# Shaping a nanobody against an S4 domain protein

The target is an RNA-binding S4 domain-containing protein from Fertoeibacter niger.

Target sequence: MRARREPVPSPRPLIRLDKWLVQARFVKTRSLAAELVDSGHVRVNGQRSAKPAQAVGPGDVLVFPQGNRIRMVRITGVALRRGSASDALALYLDLDAQVAVAEDVPPIAPPDG

The binder is a 120-residue nanobody, starting from: QVQLQESGGGSVQAGGSLRLSCVASGSTSSINDRDWYRQAPGKQRELVAGINRRGNTGYGDFVKGRFTISRDNAKNTVYLQMDSLKPEDTAVYYCAALVVYRISDMPWYWGHGTQVTVSS

Modelled complex:
Amino acid sequence: MRARREPVPSPRPLIRLDKWLVQARFVKTRSLAAELVDSGHVRVNGQRSAKPAQAVGPGDVLVFPQGNRIRMVRITGVALRRGSASDALALYLDLDAQVAVAEDVPPIAPPDG
Amino acid sequence: QVQLQESGGGSVQAGGSLRLSCVASGSTSSINDRDWYRQAPGKQRELVAGINRRGNTGYGDFVKGRFTISRDNAKNTVYLQMDSLKPEDTAVYYCAALVVYRISDMPWYWGHGTQVTVSS
């Protein structure tokens, strides 16, 4: 017998994707976070996101580039304001994405080449 | 195709302790994250704790150090040690696994739940 596959439970506390990325200290500013999301390189629960305002919250899985790395994290919390570095670490659980990451996130390269 | 089975629930007086277990079977090599959620009557299901493949842990804010998630990889089992239990911890506790087949296909699998009742 297999466990039943289900979507992430709701309702739950939610915030904008771009705001969460700043509060978790993956991106320094809201405008940089919005650029990252607008580029189409962020996935929420496997789906590419192009909306910096997309609601996210505990249980959601994000995949996105950071420098030369691809990050896969599970949201465990949301905050009202950007806190300390240790507060940011409490907002997510880092996942081991070694196998899945190589398929879907291209290297950052100029469009012409 | 992951199967999850919780055990260890029961009744305890406030201040007491319980240890929940969740055994995984089936295609367990694809599990990226093992978790505990809880749902009290009339309330929404909420994340209690999670543990990743490297053994790093995360907790919901309400836990405040009272609960500890751990695992035994040889038994495909995760545990939730619950100490200093309060009546508001009364809920059905579910284990869950996030499986990553590919970045576009990351399903959750759920156990059937185990009741925890904390009396004052």
């Amino acid at each position: 017998m297999r466990a039943r596959r289900e979507p992430v439970p709701s309702p739950r506390p939610l915030i904008r994707l771009d705001k969460w990325l700043v509060q978790a200290r993956f991106v320094k500013t809201r405008s940089l976070a919005a650029e990252l999301v607008d580029s189409g390189h962020v996935r929420v629960n496997g789906q590419r996101s192009a909306k910096p305002a997309q609601a996210v919250g505990p249980g959601d899985v994000l995949v996105f580039p950071q420098g030369n790395r691809i990050r896969m994290v599970r949201i465990t919390g949301v905050a009202l304001r950007r806190g300390s570095a240790s507060d940011a670490l409490a907002l997510y659980l880092d996942l081991d994405a070694q196998v899945a990451v190589a398929e879907d996130v291209p290297p950052i390269a100029p469009p012409d080449g | 195709q992951v199967q999850l089975q919780e055990s260890g629930g029961g009744s305890v007086q406030a201040g007491g302790s319980l240890r929940l277990s969740c055994v995984a079977s089936g295609s367990t090599s694809s599990i990226n994250d093992r978790d505990w959620y809880r749902q009290a009557p009339g309330k929404q299901r909420e994340l209690v704790a999670g543990i990743n493949r490297r053994g790093n842990t995360g907790y919901g804010d309400f836990v405040k150090g009272r609960f500890t998630i751990s695992r035994d990889n040889a038994k495909n089992t995760v545990y939730l040690q619950m100490d200093s239990l309060k009546p508001e911890d009364t809920a059905v506790y579910y284990c869950a696994a996030l499986v990553v087949y590919r970045i576009s296909d990351m399903p959750w699998y759920w156990g059937h739940g185990t009741q925890v009742t904390v009396s004052s």

The site on the target combines short strands with neighbouring loops, helices and the N-terminal tail. Residues are numbered sequentially along each chain, not by an antibody scheme, and every edit is to the binder. All structures and binding effects here are computed predictions, with none measured in a laboratory.

## 1. S104→D

Does S104→D in CDR3 reduce the predicted hold on the target? The starting design has no reliable pose, so the serine's partners are unknown.

No, the modelled hold becomes firmer, and this variant becomes the current lead. The aspartate only grazes target R43 and G46, too little contact to explain the gain.

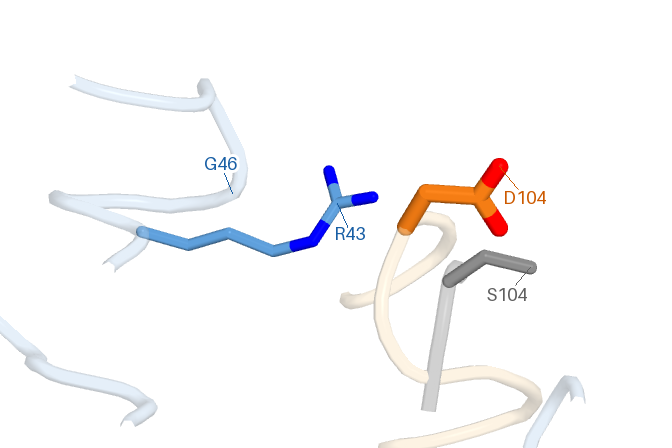
S104→D near target R43 and G46, with the old binder laid onto the new pose, the old side chain gray, the new one orange and target residues blue. Throughout, dashed lines are the polar contacts of just the one model drawn; the description keeps to bonds found in a majority of the models.

## 2. I103→Y

Is I103→Y predicted to bind better or worse than the current lead? This CDR3 isoleucine rests against target R43 and V63.

Neither; it is about the same, and isoleucine stays. Tyrosine keeps those partners and adds target A102 as the pose shifts, suggesting room for a ring but little reward.

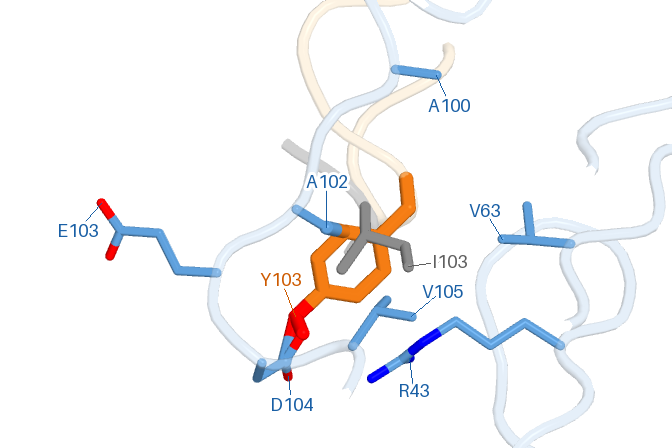
I103→Y beside target R43, V63 and A102.

## 3. W108→Q

Does W108→Q damage modelled binding? The CDR3 tryptophan lies against target R74.

It does; predicted binding suffers badly, and no dependable pose remains. An aromatic face suits arginine's flat, charged end, and glutamine probably cannot replace that surface.

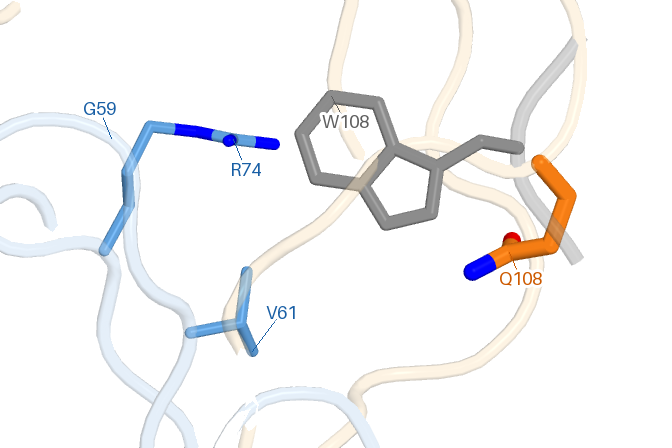
W108→Q laid onto the earlier pose, near target G59, V61 and R74.

## 4. D35→E

What would you expect D35→E to do to binding strength? This CDR1 aspartate forms a salt bridge with target R74.

Probably weaken it greatly, and the pose becomes uncertain. Glutamate keeps the charge but is a carbon longer, so the bridge seems to need precise geometry.

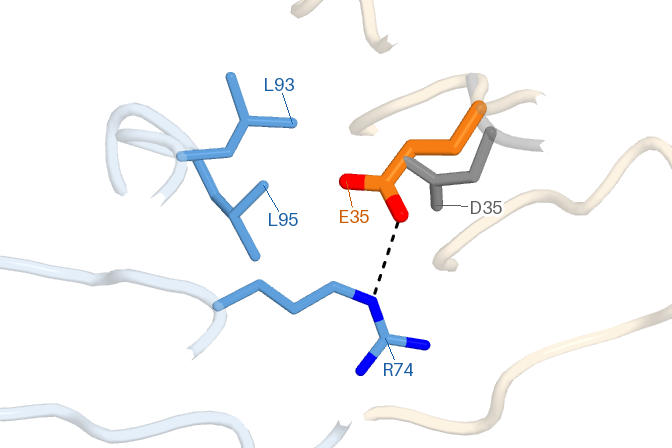
D35→E beside target R74, L93 and L95.

## 5. L98→V

Does L98→V loosen the modelled grip? This CDR3 leucine lightly brushes target V61, R74 and L95.

No, the predicted grip is essentially unaffected, and leucine is kept. The pose shifts, leaving valine just touching target R74. Leucine's light contacts apparently contribute little in this design.

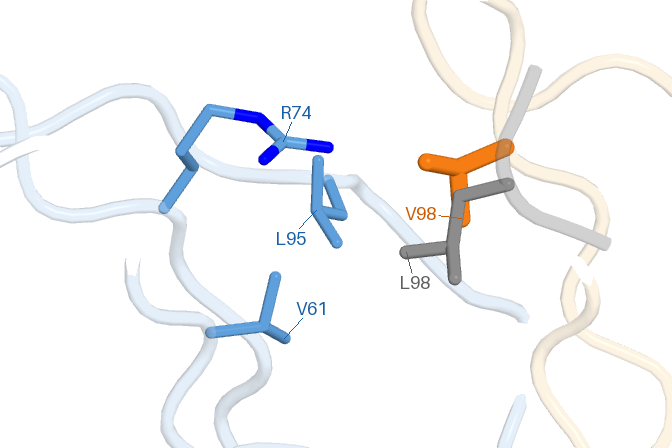
L98→V among target V61, R74 and L95.

## 6. M106→V

Would M106→V be expected to bind better or worse than the current lead? The CDR3 methionine sits against target V63 and M72.

Much worse; predicted binding drops, with no trustworthy placement. Valine is also hydrophobic, but it is shorter and branches next to the backbone, so it may fail to reach this patch.

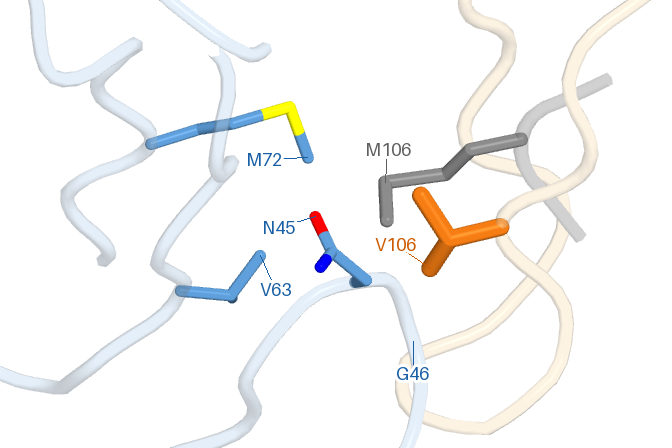
M106→V near target N45, V63 and M72.

## 7. N52→K/I103→F

Does N52→K/I103→F harm predicted binding? N52 in CDR2 hydrogen-bonds to the backbone of target D94, while I103 leans on target R43 and V63.

It does, severely, and the modelled pose is no longer reliable. Tyrosine's acceptance at 103 casts suspicion on the long, charged lysine, but neither edit is tested alone.

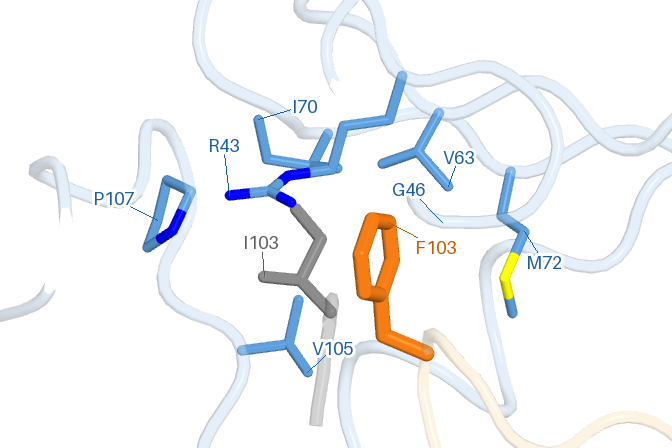
The I103→F edit near target R43, V63 and M72.

## 8. L98→F

What is L98→F expected to do to binding? The leucine makes only glancing contact with target V61, R74 and L95.

Probably weaken it, and the binder has no clear placement. Since the smaller valine is tolerated, the rigid ring may be too bulky for this space.

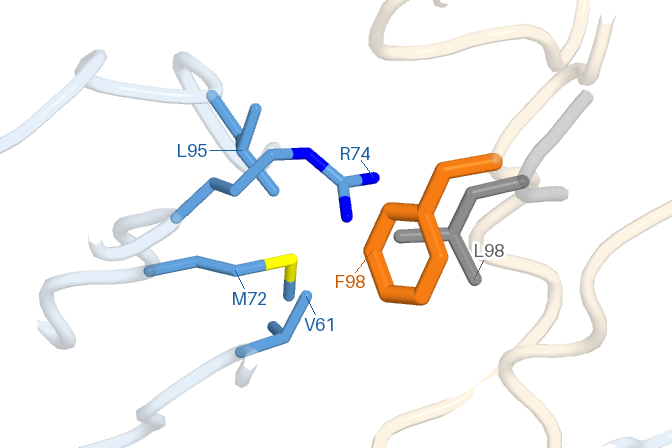
L98→F among target V61, M72, R74 and L95.

## 9. W108→D

Does W108→D, which replaces the ring lying on target R74, reduce the computed hold?

Yes, the predicted hold is greatly reduced, and no convincing pose emerges. Aspartate could in principle pair with arginine, but as with glutamine, losing the broad surface seems to matter more.

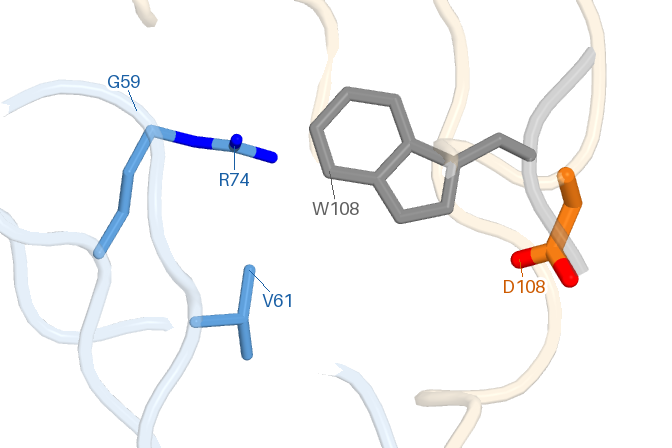
W108→D laid onto the earlier pose, near target G59, V61 and R74.

## 10. N52→T

Is N52→T a better or worse predicted binder than the current lead? The asparagine hydrogen-bonds to the backbone of target D94.

Neither; the two are about level, so asparagine remains. In a shifted pose, threonine nestles against target L93, perhaps offsetting the lost hydrogen bond with nonpolar contact.

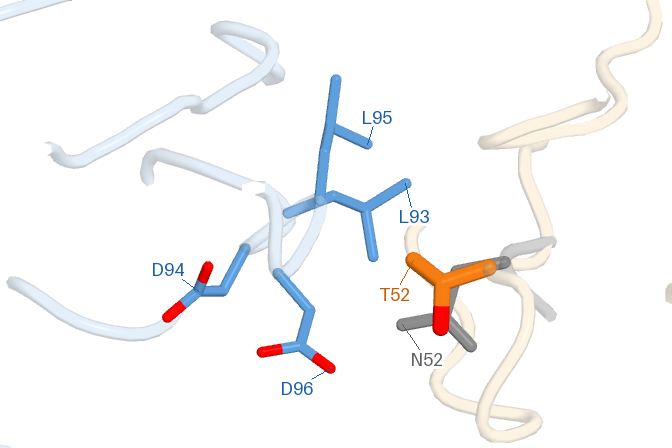
N52→T beside target L93 and D94.

## 11. D35→Y

Is D35→Y damaging to modelled binding? The aspartate is salt-bridged to target R74.

It is; predicted binding suffers heavily, and the pose is in doubt. Tyrosine removes the charge and adds bulk. Taken with glutamate, this suggests the position needs a short acid.

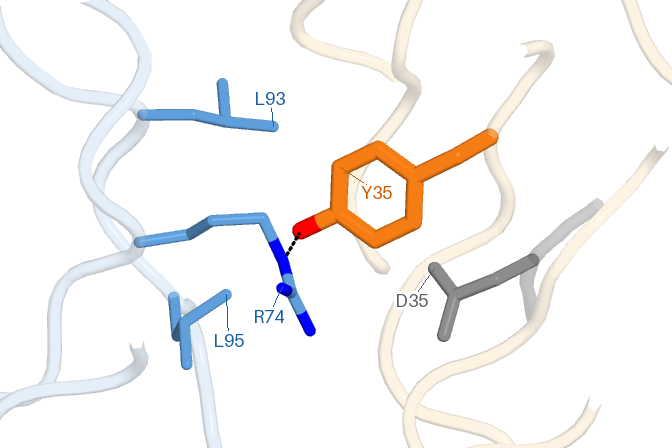
D35→Y beside target R74, L93 and L95.

## 12. L98→F/I103→V

What should we expect of binding with L98→F/I103→V? L98 skims target V61, R74 and L95, and I103 rests on target R43 and V63.

It probably weakens, leaving no secure pose. L98→F alone gives a similar setback and could account for this one. Valine at 103 offers no evident rescue, and its own effect is unknown.

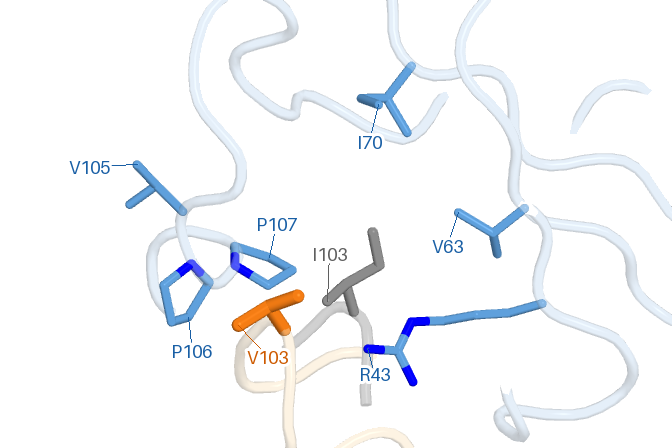
The I103→V edit laid onto the earlier pose, near target R43, V63 and I70.

## 13. M106→L

Does M106→L lessen the predicted hold? The methionine presses against target V63 and M72.

No, the modelled hold becomes firmer, and the variant, which retains D104 in the binder, becomes the current lead. The pose shifts, and leucine contacts target M72 but not V63, so the contacts alone do not explain the gain. Leucine may combine more reach than valine with less flexibility than methionine.

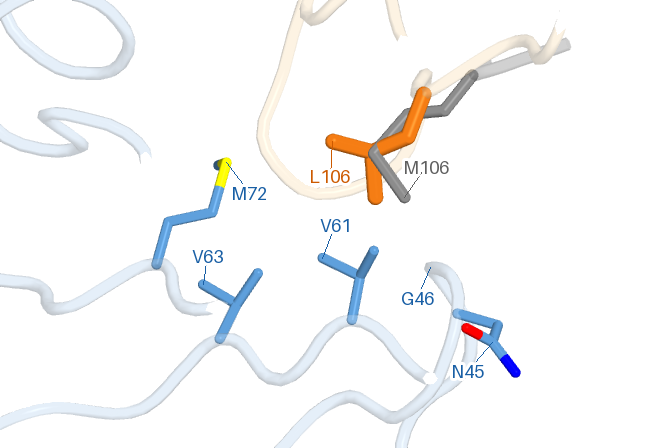
M106→L near target V61, V63 and M72.

## 14. G58→R/D104→K

Is G58→R/D104→K expected to bind better or worse than the current lead? G58 in CDR2 scarcely meets target T76 and L93, and the binder's D104 grazes target R43 and G46.

Far better; predicted binding improves greatly, and both edits join the current lead. R58 lies against target T76, A90 and L93 and hydrogen-bonds to the backbone of target L89 and Y92. K104 forms a salt bridge with the target's own D104, while resting against the like-charged target R43.

Elsewhere, binder R53 gains a hydrogen bond to target D96's backbone, binder L98 settles on target V61, and binder L106 trades target M72 for N45. Binder D33 and V100 lose contact with target L95 and M72, respectively. Arginine's long stem and hydrogen-bonding tip plausibly anchor CDR2, but this trial cannot divide the credit.

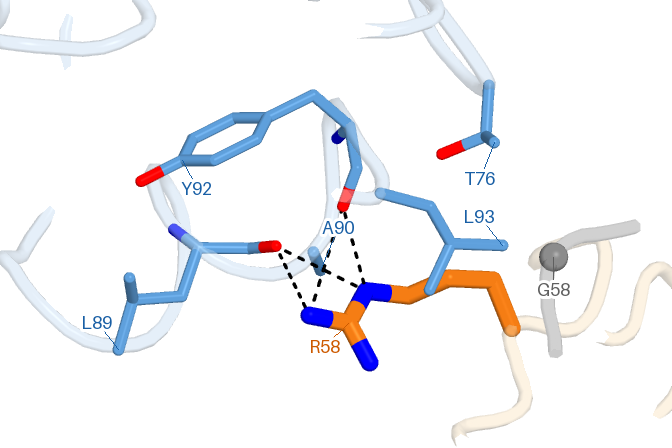
The G58→R edit among target T76, L89, A90, Y92 and L93.

## 15. K104→S/W108→D

Does K104→S/W108→D hurt computed binding? K104 touches target R43 and pairs with target D104. W108 now lies on target G59 and R74 and hydrogen-bonds to that glycine's backbone.

It does; predicted binding falls steeply, without a credible pose. The earlier W108 results point toward the missing tryptophan, though the pair alone cannot establish that.

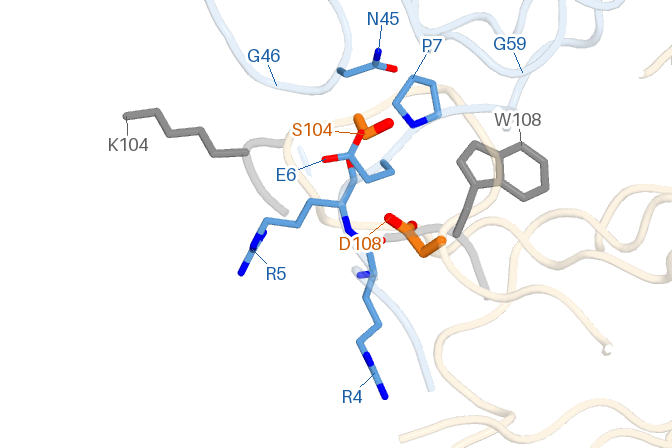
K104→S/W108→D laid onto the earlier pose, with target R5, N45, G46 and G59.

## 16. W108→D

What would W108→D alone be expected to do to the current lead's binding? The tryptophan covers target G59 and R74 and bonds to the glycine's backbone.

Probably weaken it drastically, again leaving the pose unresolved. This edit suffices to explain the previous loss, and the ring seems just as necessary with R58 in the binder.

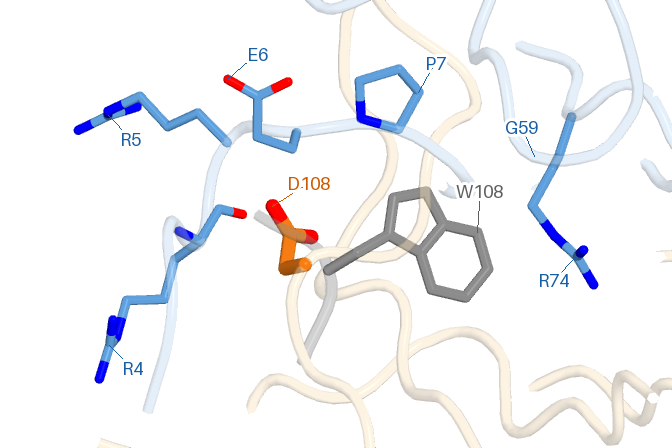
W108→D laid onto the earlier pose, near target R5, G59 and R74.

## 17. R58→G

Does R58→G reduce the modelled hold? The arginine spans target T76, A90 and L93 and hydrogen-bonds to the backbone of target L89 and Y92.

Yes, the predicted hold is sharply reduced, and no firm pose is found. Glycine has no side chain to make those contacts. K104 is still in the binder, so arginine appears essential to the gain in trial 14.

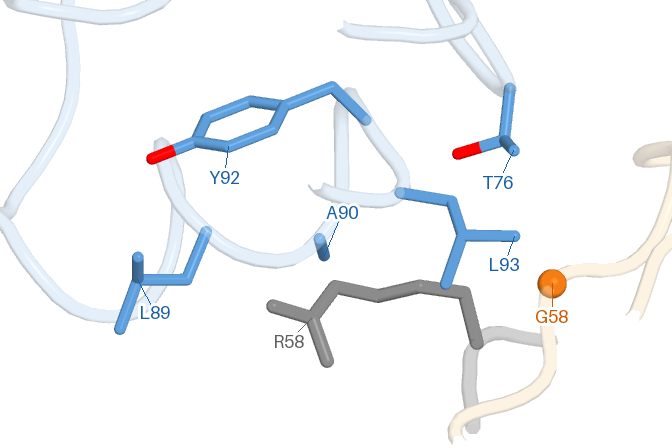
R58→G among target T76, L89, A90, Y92 and L93.

## 18. K104→S

Is K104→S alone predicted to bind better or worse than the current lead? The lysine bridges to target D104 and lies against target R43.

Neither; it is about the same, and lysine stays. Serine only brushes target R43 and G46, and binder V100 loses contact with target A97. The salt bridge seems dispensable, perhaps because repulsion from target R43 offsets it.

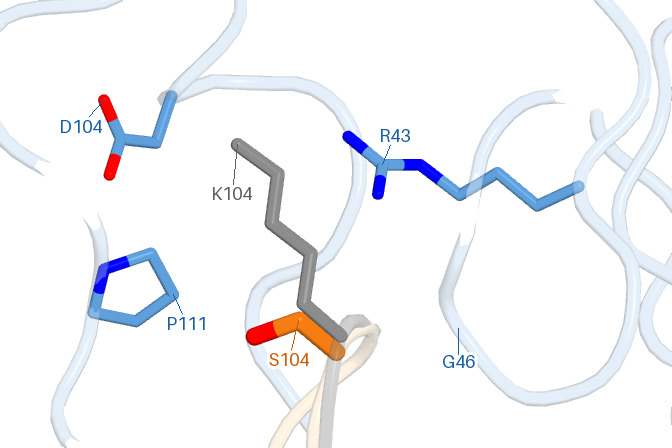
K104→S near target R43, G46 and D104.

## 19. R54→N

Does R54→N damage predicted binding? This CDR2 arginine rests against target D96 and forms a salt bridge with it.

It doesn't; modelled binding is stable, and the current lead is unchanged. Asparagine still contacts target D96, now with a hydrogen bond, although binder R53 loses its salt bridge to that residue. A neutral polar partner appears sufficient.

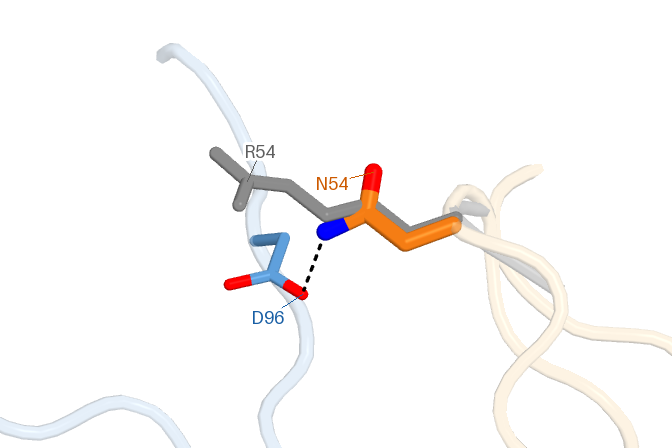
R54→N beside target D96.

## What this target wants from a binder

The best design overall comes from trial 14 and differs from the start by G58→R/S104→K/M106→L. It is predicted to bind far better than the starting design, with a moderately confident interface.

Final sequence: QVQLQESGGGSVQAGGSLRLSCVASGSTSSINDRDWYRQAPGKQRELVAGINRRGNTRYGDFVKGRFTISRDNAKNTVYLQMDSLKPEDTAVYYCAALVVYRIKDLPWYWGHGTQVTVSS

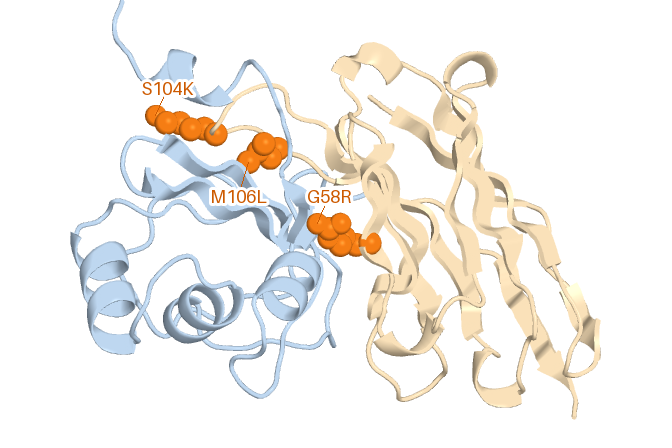
The whole final complex, with the target pale blue, the binder pale orange and side chains that differ from the start as orange spheres.

The predictions favor a short acid at binder position 35 and tryptophan at 108, both meeting target R74. They also favor arginine at 58, lying across target T76, A90 and L93 and bonding to the nearby backbone. At 106, leucine does better than methionine, and it finishes against target N45 and V61.

Other binder positions look more forgiving in the designs where they are tested: leucine or valine at 98, isoleucine or tyrosine at 103, asparagine or threonine at 52, arginine or asparagine at 54, and lysine or serine at 104. The binder's D33 also pairs with target R74, and its framework residues Y37, Q44, R45 and W110 meet the target's N-terminal tail, but their importance is untested.

The predictions argue against enlarging the binder's D35, replacing W108 with a smaller polar residue, removing the side chain of R58, or placing valine at 106 or phenylalanine at 98. Matching the target's charge or hydrophobicity is not enough in these models; the side chain also needs a suitable length and shape.